# Designing a minibinder for a Vibrio GspS/AspS pilotin family protein

The target is a GspS/AspS pilotin family protein from Vibrio.

Target sequence: MPQDLGALTLVGAKSKANIVTLVLVKKKTVDMDRLVARVTVSFCENIEIRPLLEYGISYRIFTLGKNDKVENINVVSLAKCSS

Starting binder: DDDDEDIVAAALRFYNDEREILSRDGNGDDDDEVLIKLLTVLFVIANFAPRSNFKNDDDDEFFRALLDDDDDDDNDRFLRRFRSALRLLRRVLA

In silico complex, binder last:
Amino acid sequence: MPQDLGALTLVGAKSKANIVTLVLVKKKTVDMDRLVARVTVSFCENIEIRPLLEYGISYRIFTLGKNDKVENINVVSLAKCSS
Amino acid sequence: DDDDEDIVAAALRFYNDEREILSRDGNGDDDDEVLIKLLTVLFVIANFAPRSNFKNDDDDEFFRALLDDDDDDDNDRFLRRFRSALRLLRRVLA
Repeated sequence: MPQDLGALTLVGAKSKANIVTLVLVKKKTVDMDRLVARVTVSFCENIEIRPLLEYGISYRIFTLGKNDKVENINVVSLAKCSS
Repeated sequence: DDDDEDIVAAALRFYNDEREILSRDGNGDDDDEVLIKLLTVLFVIANFAPRSNFKNDDDDEFFRALLDDDDDDDNDRFLRRFRSALRLLRRVLA
């Protein structure tokens, strides 16, 4: 890391207590709420990933903007699959 | 480790499948590229996440833990495996 993902750069990752945390940096404007909602739909329907969510694994995604300030905090978890 | 290579191979299949679906149904949405890459990263990282206790969900405590640099060997091993997997996936993530 860092890992370029196009409009975002992955700058950190941590795993503790069934929570996987990612820290991303915006390279340009990204609607993180919409992006993570699309991620959630894909993962809730994926036969390989959904069991991990059912086991209790969740993602917390922190997105930094200007001055390394956290602009977005998004969660992917099984609870989101039912909404 | 052989399990790590299996995880990378599964991630490559996942990436290629999602890219094909989006190239047919997506219409050059600027967010499609970052979506596929983020999905692939999340797919990989979930397969390396260690099993853990099932209790702590406090954002403030989490921020302190993120800043705290005294994590155990399990997190270090996780990061090494994750970084190695990202290197093998660099062609699709670049």

All structures and outcomes here are computed predictions, not experimental measurements.

## Round 1: Phe62 to Ala and Asn75 to Asp

The predicted binding outcome for Phe62 to Ala with Asn75 to Asp is a wash, so the starting design remains the parent. In binder helix 3, alanine gives up the contact with the target's own Phe62. In helix 4, aspartate lacks the amide donor of Asn75 and loses its hydrogen bond to the target's Ser15 backbone. Neither interaction looks essential.

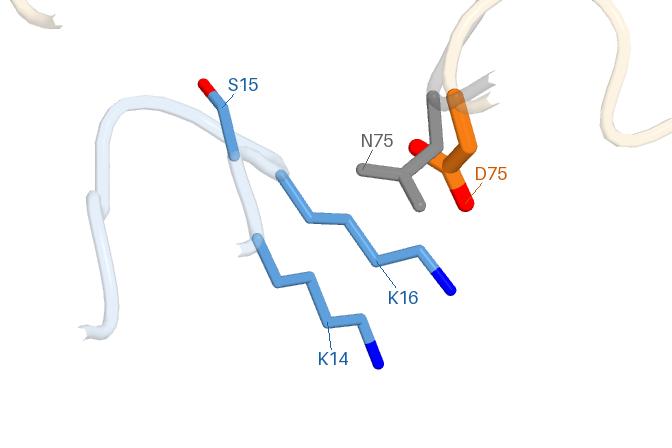
Asn75 to Asp near target Lys14, Ser15 and Lys16, with the old side chain gray, the new one orange and target residues blue. The close-ups each come from a single predicted structure, whose polar contacts are dashed; the text counts only contacts that most of the models share.

## Round 2: Glu18 to Ser and Ala65 to His

The variant carrying Glu18 to Ser and Ala65 to His shows essentially unchanged predicted binding. In helix 1, serine drops a marginal contact with target Ser42. In helix 3, Ala65 only grazes target Lys14, whereas histidine reaches Lys16. The exchange brings no net benefit, and the parent stays.

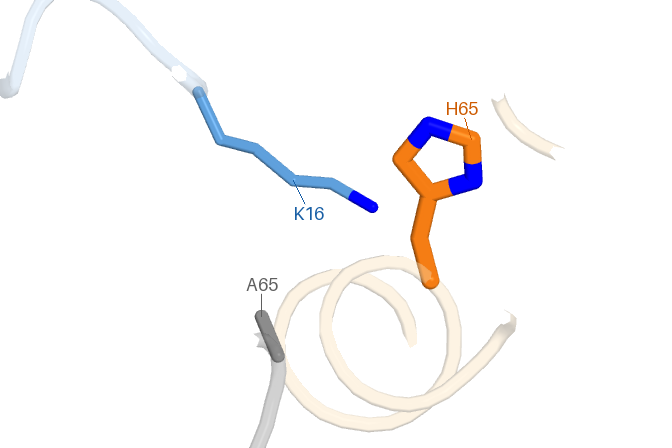
Ala65 to His beside target Lys16, with the old binder laid onto the new pose.

## Round 3: Phe78 to Gln and Phe82 to Trp

For Phe78 to Gln with Phe82 to Trp, the predicted verdict is an impaired binder. In helix 4, Phe78 lies against target Lys14 and Ser15, and Phe82 against Leu10 and Ala13. Glutamine holds no lasting contact, tryptophan keeps only Ala13, and the pose shifts. Lost aromatic surface or added bulk could be responsible; the pair cannot tell us which.

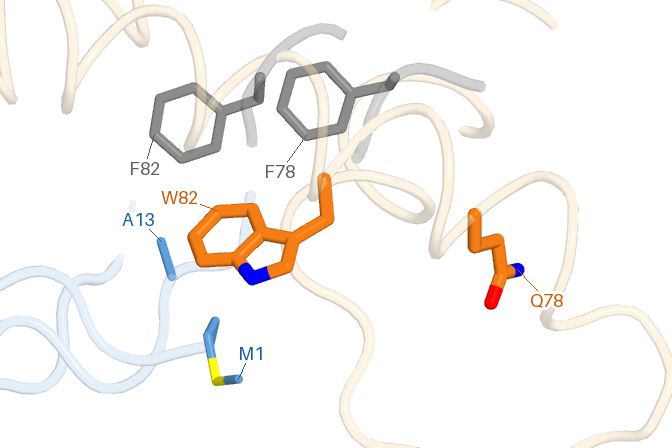
Phe78 to Gln and Phe82 to Trp with target Met1 and Ala13, the old binder laid onto the new pose.

## Round 4: Asn47 to Arg

With Asn47 to Arg installed, the model expects a superior binder, which becomes the parent. Asn47 in helix 2 skims target Leu52, and arginine also approaches Glu48. The charges are complementary, but the contact is too slight to explain much. The clearer gains are in helix 1, where binder Phe14 meets target Phe43 and Asn46, and binder Glu18 hydrogen bonds to target Ser42. The benefit may therefore be indirect.

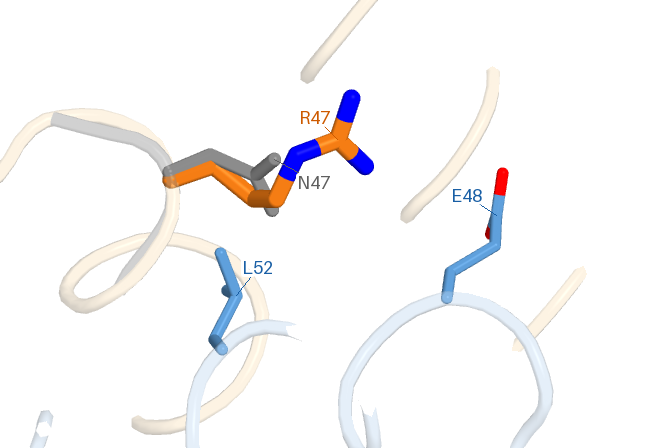
Asn47 to Arg near target Glu48 and Leu52.

## Round 5: Val41 to Leu

Measured against the parent in the model, Val41 to Leu is a loss. Valine in helix 2 sits loosely near target Leu5, Leu10 and Leu22, and leucine engages Leu5 and Leu10 properly. But binder Leu42, Ala46 and Asn56 lose target Val39, Tyr59 and Ile19, respectively. I suspect the longer side chain props the helix away from its seat.

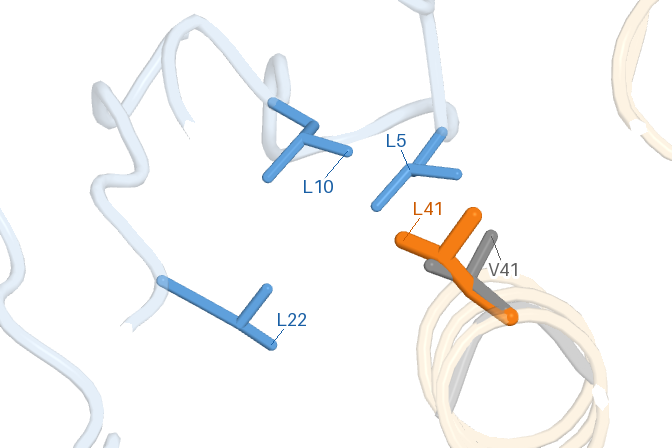
Val41 to Leu among target Leu5, Leu10 and Leu22.

## Round 6: Leu93 to Ser

The Leu93 to Ser variant shows sharply reduced predicted binding. Leu93, at the end of helix 4, rests on target Gln3, and serine lets go. Distant contacts rearrange too, with binder Phe14, Leu42 and Arg51 losing target Phe43, Val39 and Tyr55. Gln3 alone hardly explains such a drop, so the leucine may also support the binder's fold.

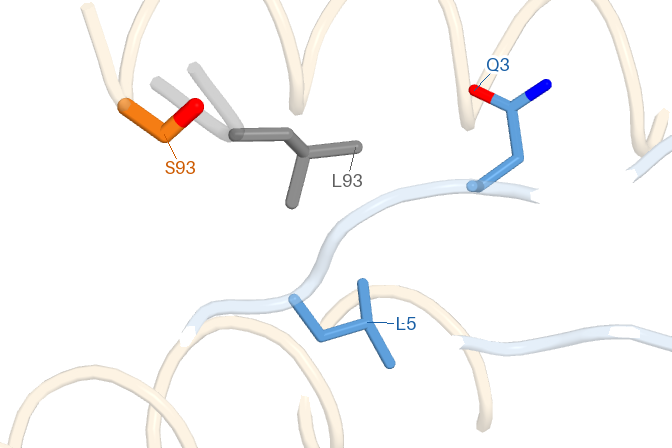
Leu93 to Ser near target Gln3 and Leu5.

## Round 7: Asp32 to Arg and Asp57 to Ala

Asp32 to Arg with Asp57 to Ala is predicted to impair the binder severely. The model can no longer place it reliably on the target. In the parent, Asp32 in helix 2 forms a salt bridge with target Arg38, while loop residue Asp57 only brushes target Arg60. Facing one arginine with another is the obvious suspect, though neither substitution is tested alone.

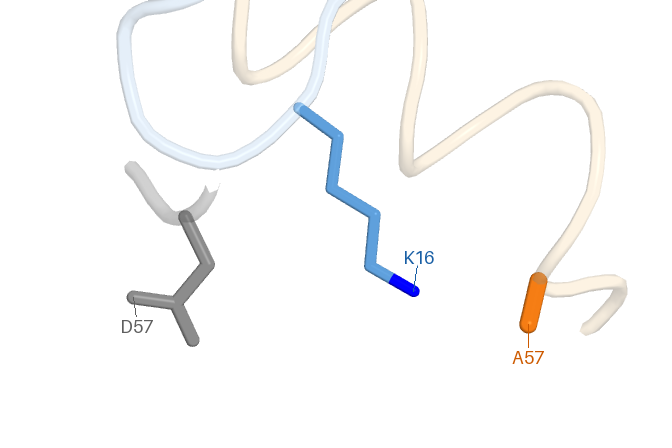
Asp57 to Ala near target Lys16, with the variant laid onto the earlier design's pose.

## Round 8: Leu66 to Phe

With Leu66 to Phe in place, predicted binding is equivalent, and the parent stays. Leucine in helix 3 contacts target Lys14 and Thr21; the ring keeps only Lys14. Binder Ser52 gains a backbone hydrogen bond to target Tyr55, while binder Phe14 loses target Phe43. Either hydrophobic side chain seems acceptable here.

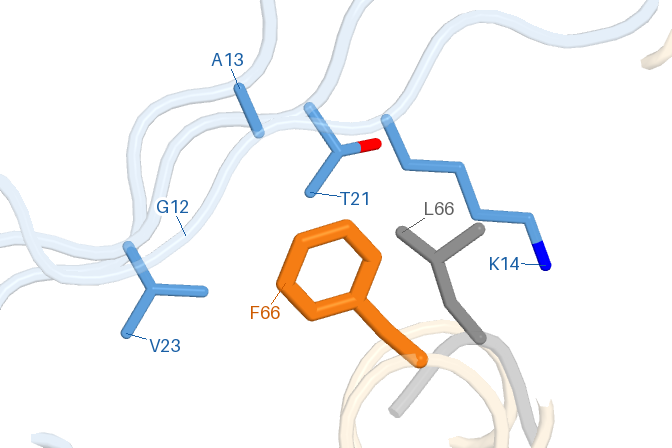
Leu66 to Phe beside target Gly12, Ala13, Lys14, Thr21 and Val23.

## Round 9: Leu42 to Trp

The computed outcome for Leu42 to Trp is a heavy loss. Leu42 in helix 2 nestles among target Leu22, Val39, Phe43 and Tyr59, with a backbone hydrogen bond to Tyr59. With tryptophan, no credible binding arrangement emerges. The pocket probably suits leucine closely and has no room for an indole.

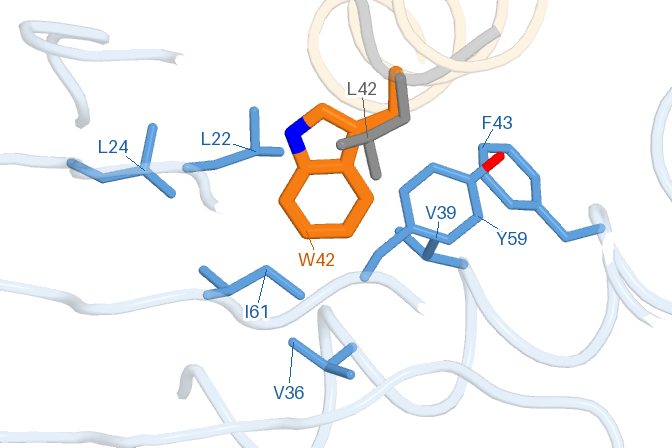
Leu42 to Trp among target Leu22, Leu24, Val36, Val39, Phe43, Tyr59 and Ile61.

## Round 10: Lys37 to Leu and Asp57 to Glu

The variant with Lys37 to Leu and Asp57 to Glu shows greatly reduced predicted binding. Leucine in helix 2 touches target Leu5 as lysine does, and glutamate stays at the fringe of target Arg60. These local contacts do not explain the drop. Elsewhere, binder Phe14, Val34 and Leu42 lose target Phe43, Leu5 and Val39. Asp57 also changes in round 7, so it may matter more than its contacts suggest.

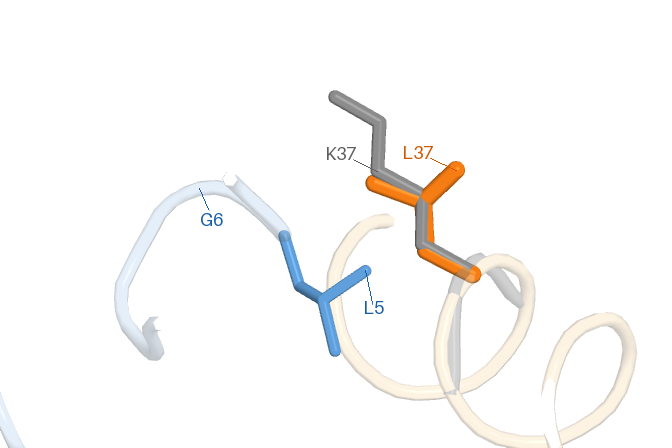
Lys37 to Leu beside target Leu5 and Gly6.

## Round 11: Leu79 to Lys

The model's verdict on Leu79 to Lys is a weaker binder. Leucine in helix 4 covers target Ala13, which lysine scarcely reaches. Binder Phe78 picks up Ala13, but binder Leu42 loses target Val39. A charged side chain is probably a poor partner for this small nonpolar patch.

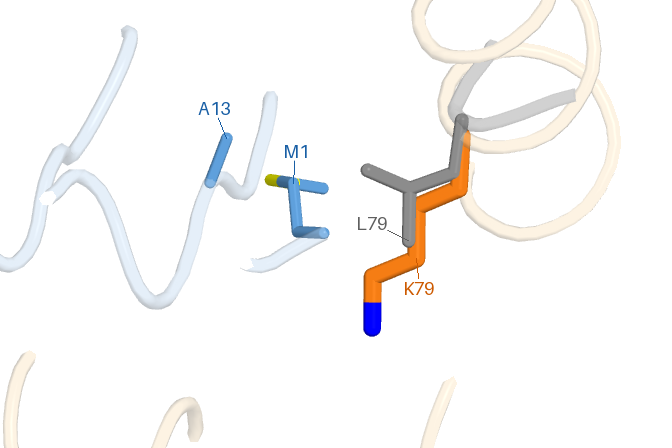
Leu79 to Lys near target Met1 and Ala13.

## Round 12: Asp31 to Glu

With Asp31 to Glu, the binder is predicted to improve, and this becomes the parent. Asp31, early in helix 2, forms a salt bridge with target Arg34. Glutamate lies along both Arg34 and Arg38 and pairs with each. The extra methylene apparently supplies the reach while preserving the charge. Binder Ala65 also gains a backbone hydrogen bond to target Lys14.

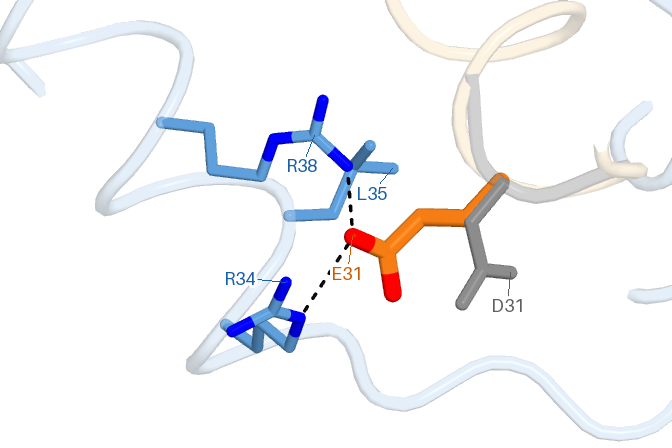
Asp31 to Glu with target Arg34, Leu35 and Arg38.

## Round 13: Asn53 to Arg

Asn53 to Arg comes out level with the parent in predicted binding and is not kept. This loop asparagine grazes target Tyr55, and arginine finds no stable partner. The backbone hydrogen bond from binder Ala65 to target Lys14 disappears without evident cost.

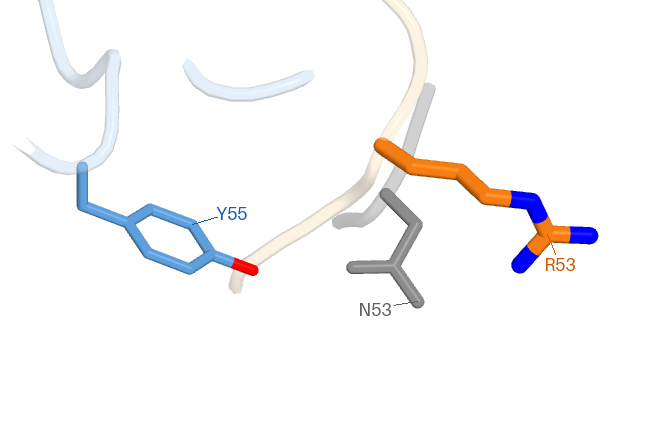
Asn53 to Arg near target Tyr55.

## Round 14: Glu18 to Gln and Ile45 to Ala

The variant combining Glu18 to Gln and Ile45 to Ala shows improved predicted binding and becomes the parent. Glutamine keeps the hydrogen bond to target Ser42 without the charge. In helix 2, alanine largely surrenders isoleucine's contact with target Val20. Meanwhile binder Leu42 gains target Ile61, binder Phe78 gains target Ala13, and binder Arg47 forms a salt bridge with target Glu48. Less bulk may let the helix settle, but neither substitution can take the credit alone.

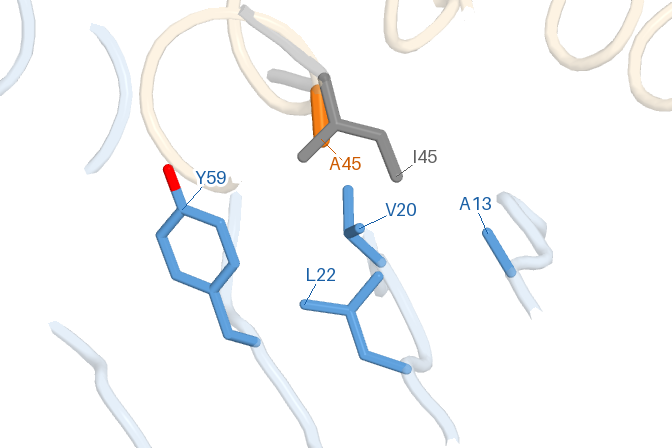
Ile45 to Ala near target Ala13, Val20, Leu22 and Tyr59.

## Round 15: Asn16 to Arg

For Asn16 to Arg, the prediction is an equivalent binder, and the parent stays. Neither side chain at this helix 1 position holds a contact with the target, so the added charge presumably has little to act on.

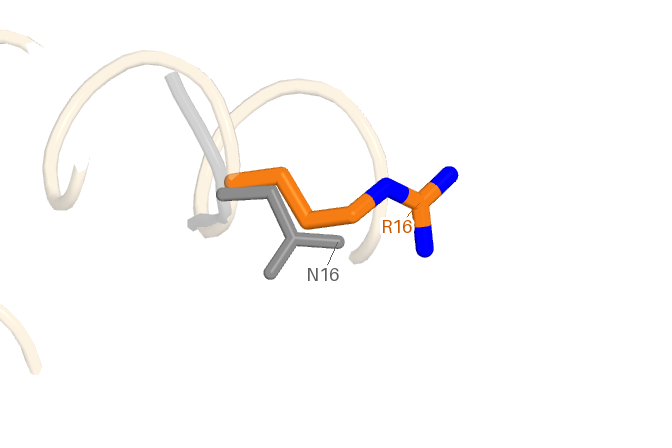
Asn16 to Arg, with no target residue close enough to draw.

## Round 16: Ala49 to Leu

With Ala49 to Leu, the model expects an inferior binder. The loop alanine sits lightly near target Ser15, Val20 and Ile57, while leucine presses against Asn18, Val20 and Ile57. However, binder Arg47 loses its salt bridge to target Glu48, and binder Ser52 its backbone hydrogen bond to target Asn18. As in round 5, added bulk seems to buy local contact at the neighbors' expense.

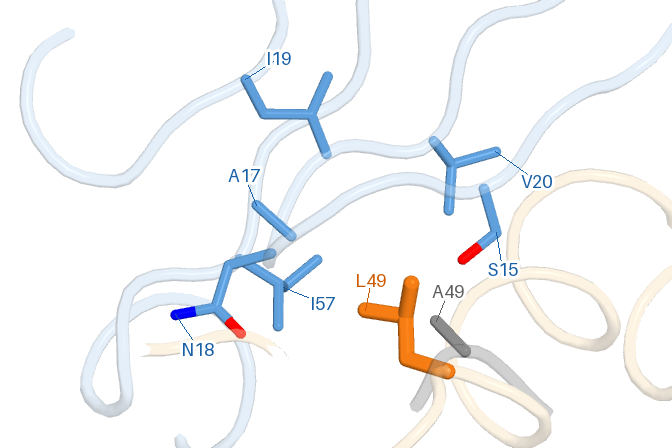
Ala49 to Leu among target Ser15, Ala17, Asn18, Ile19, Val20 and Ile57.

## Round 17: Phe43 to Gly

The predicted outcome for Phe43 to Gly is a loss. Binder Phe43 in helix 2 lies against target Glu48 and Ile49, and glycine leaves only glancing contacts. Binder Ser52 again loses its backbone hydrogen bond to target Asn18. Removing the ring likely leaves a gap, and glycine may also loosen the helix.

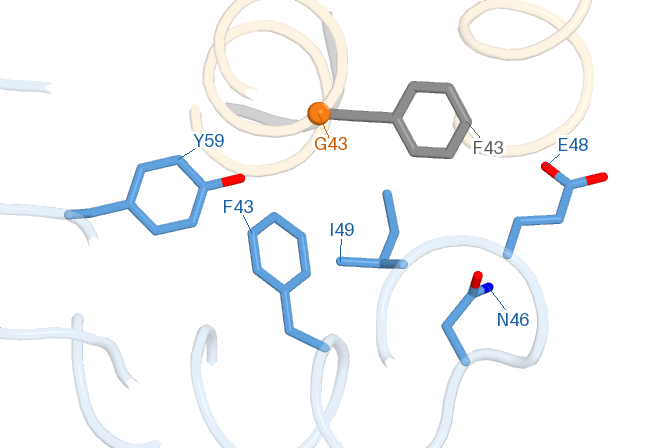
Phe43 to Gly near target Phe43, Asn46, Glu48, Ile49 and Tyr59.

## The final design and what the target wants

The best design comes from round 14 and carries Glu18 to Gln, Asp31 to Glu, Ile45 to Ala and Asn47 to Arg. It is predicted to bind far better than the start, with a confidently modelled interface.

Final binder: DDDDEDIVAAALRFYNDQREILSRDGNGDDEDEVLIKLLTVLFVAARFAPRSNFKNDDDDEFFRALLDDDDDDDNDRFLRRFRSALRLLRRVLA

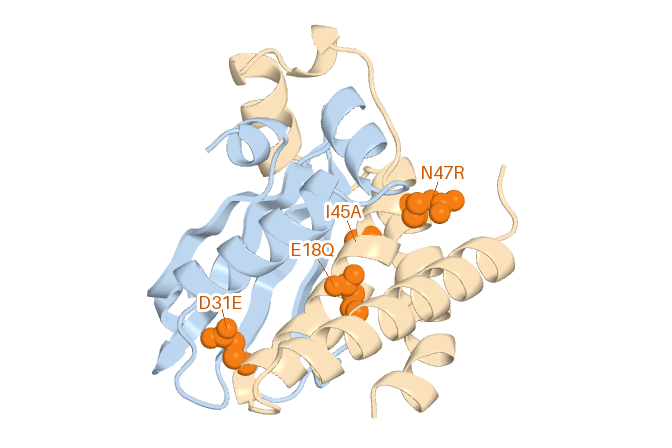
The final complex, with the target pale blue, the binder pale orange and side chains that differ from the start as orange spheres.

The predictions favor an interface built around binder helix 2. Its Val34, Leu35, Leu38 and Leu39 cover a largely hydrophobic target surface, Leu42 fills the pocket lined by target Leu22, Val39, Phe43, Tyr59 and Ile61, and binder Phe43 rests on target Ile49. Around that core they favor matched charges: binder Glu31 and Asp32 facing target Arg34 and Arg38, and binder Arg47 facing target Glu48.

On the flanks, the preferred design keeps Phe14 and a hydrogen-bonding Gln18 in helix 1, and hydrophobic Phe78, Leu79 and Phe82 over target Ala13. Leu93 is worth retaining, as are Lys37 and Asp57, although those last two change only in paired substitutions.

The predictions argue against extra bulk at binder positions 41, 42 and 49, glycine at 43, lysine at 79 and, probably, positive charge at 32. A larger side chain can add contacts of its own and still lower predicted binding, so each substitution is best judged across the whole interface.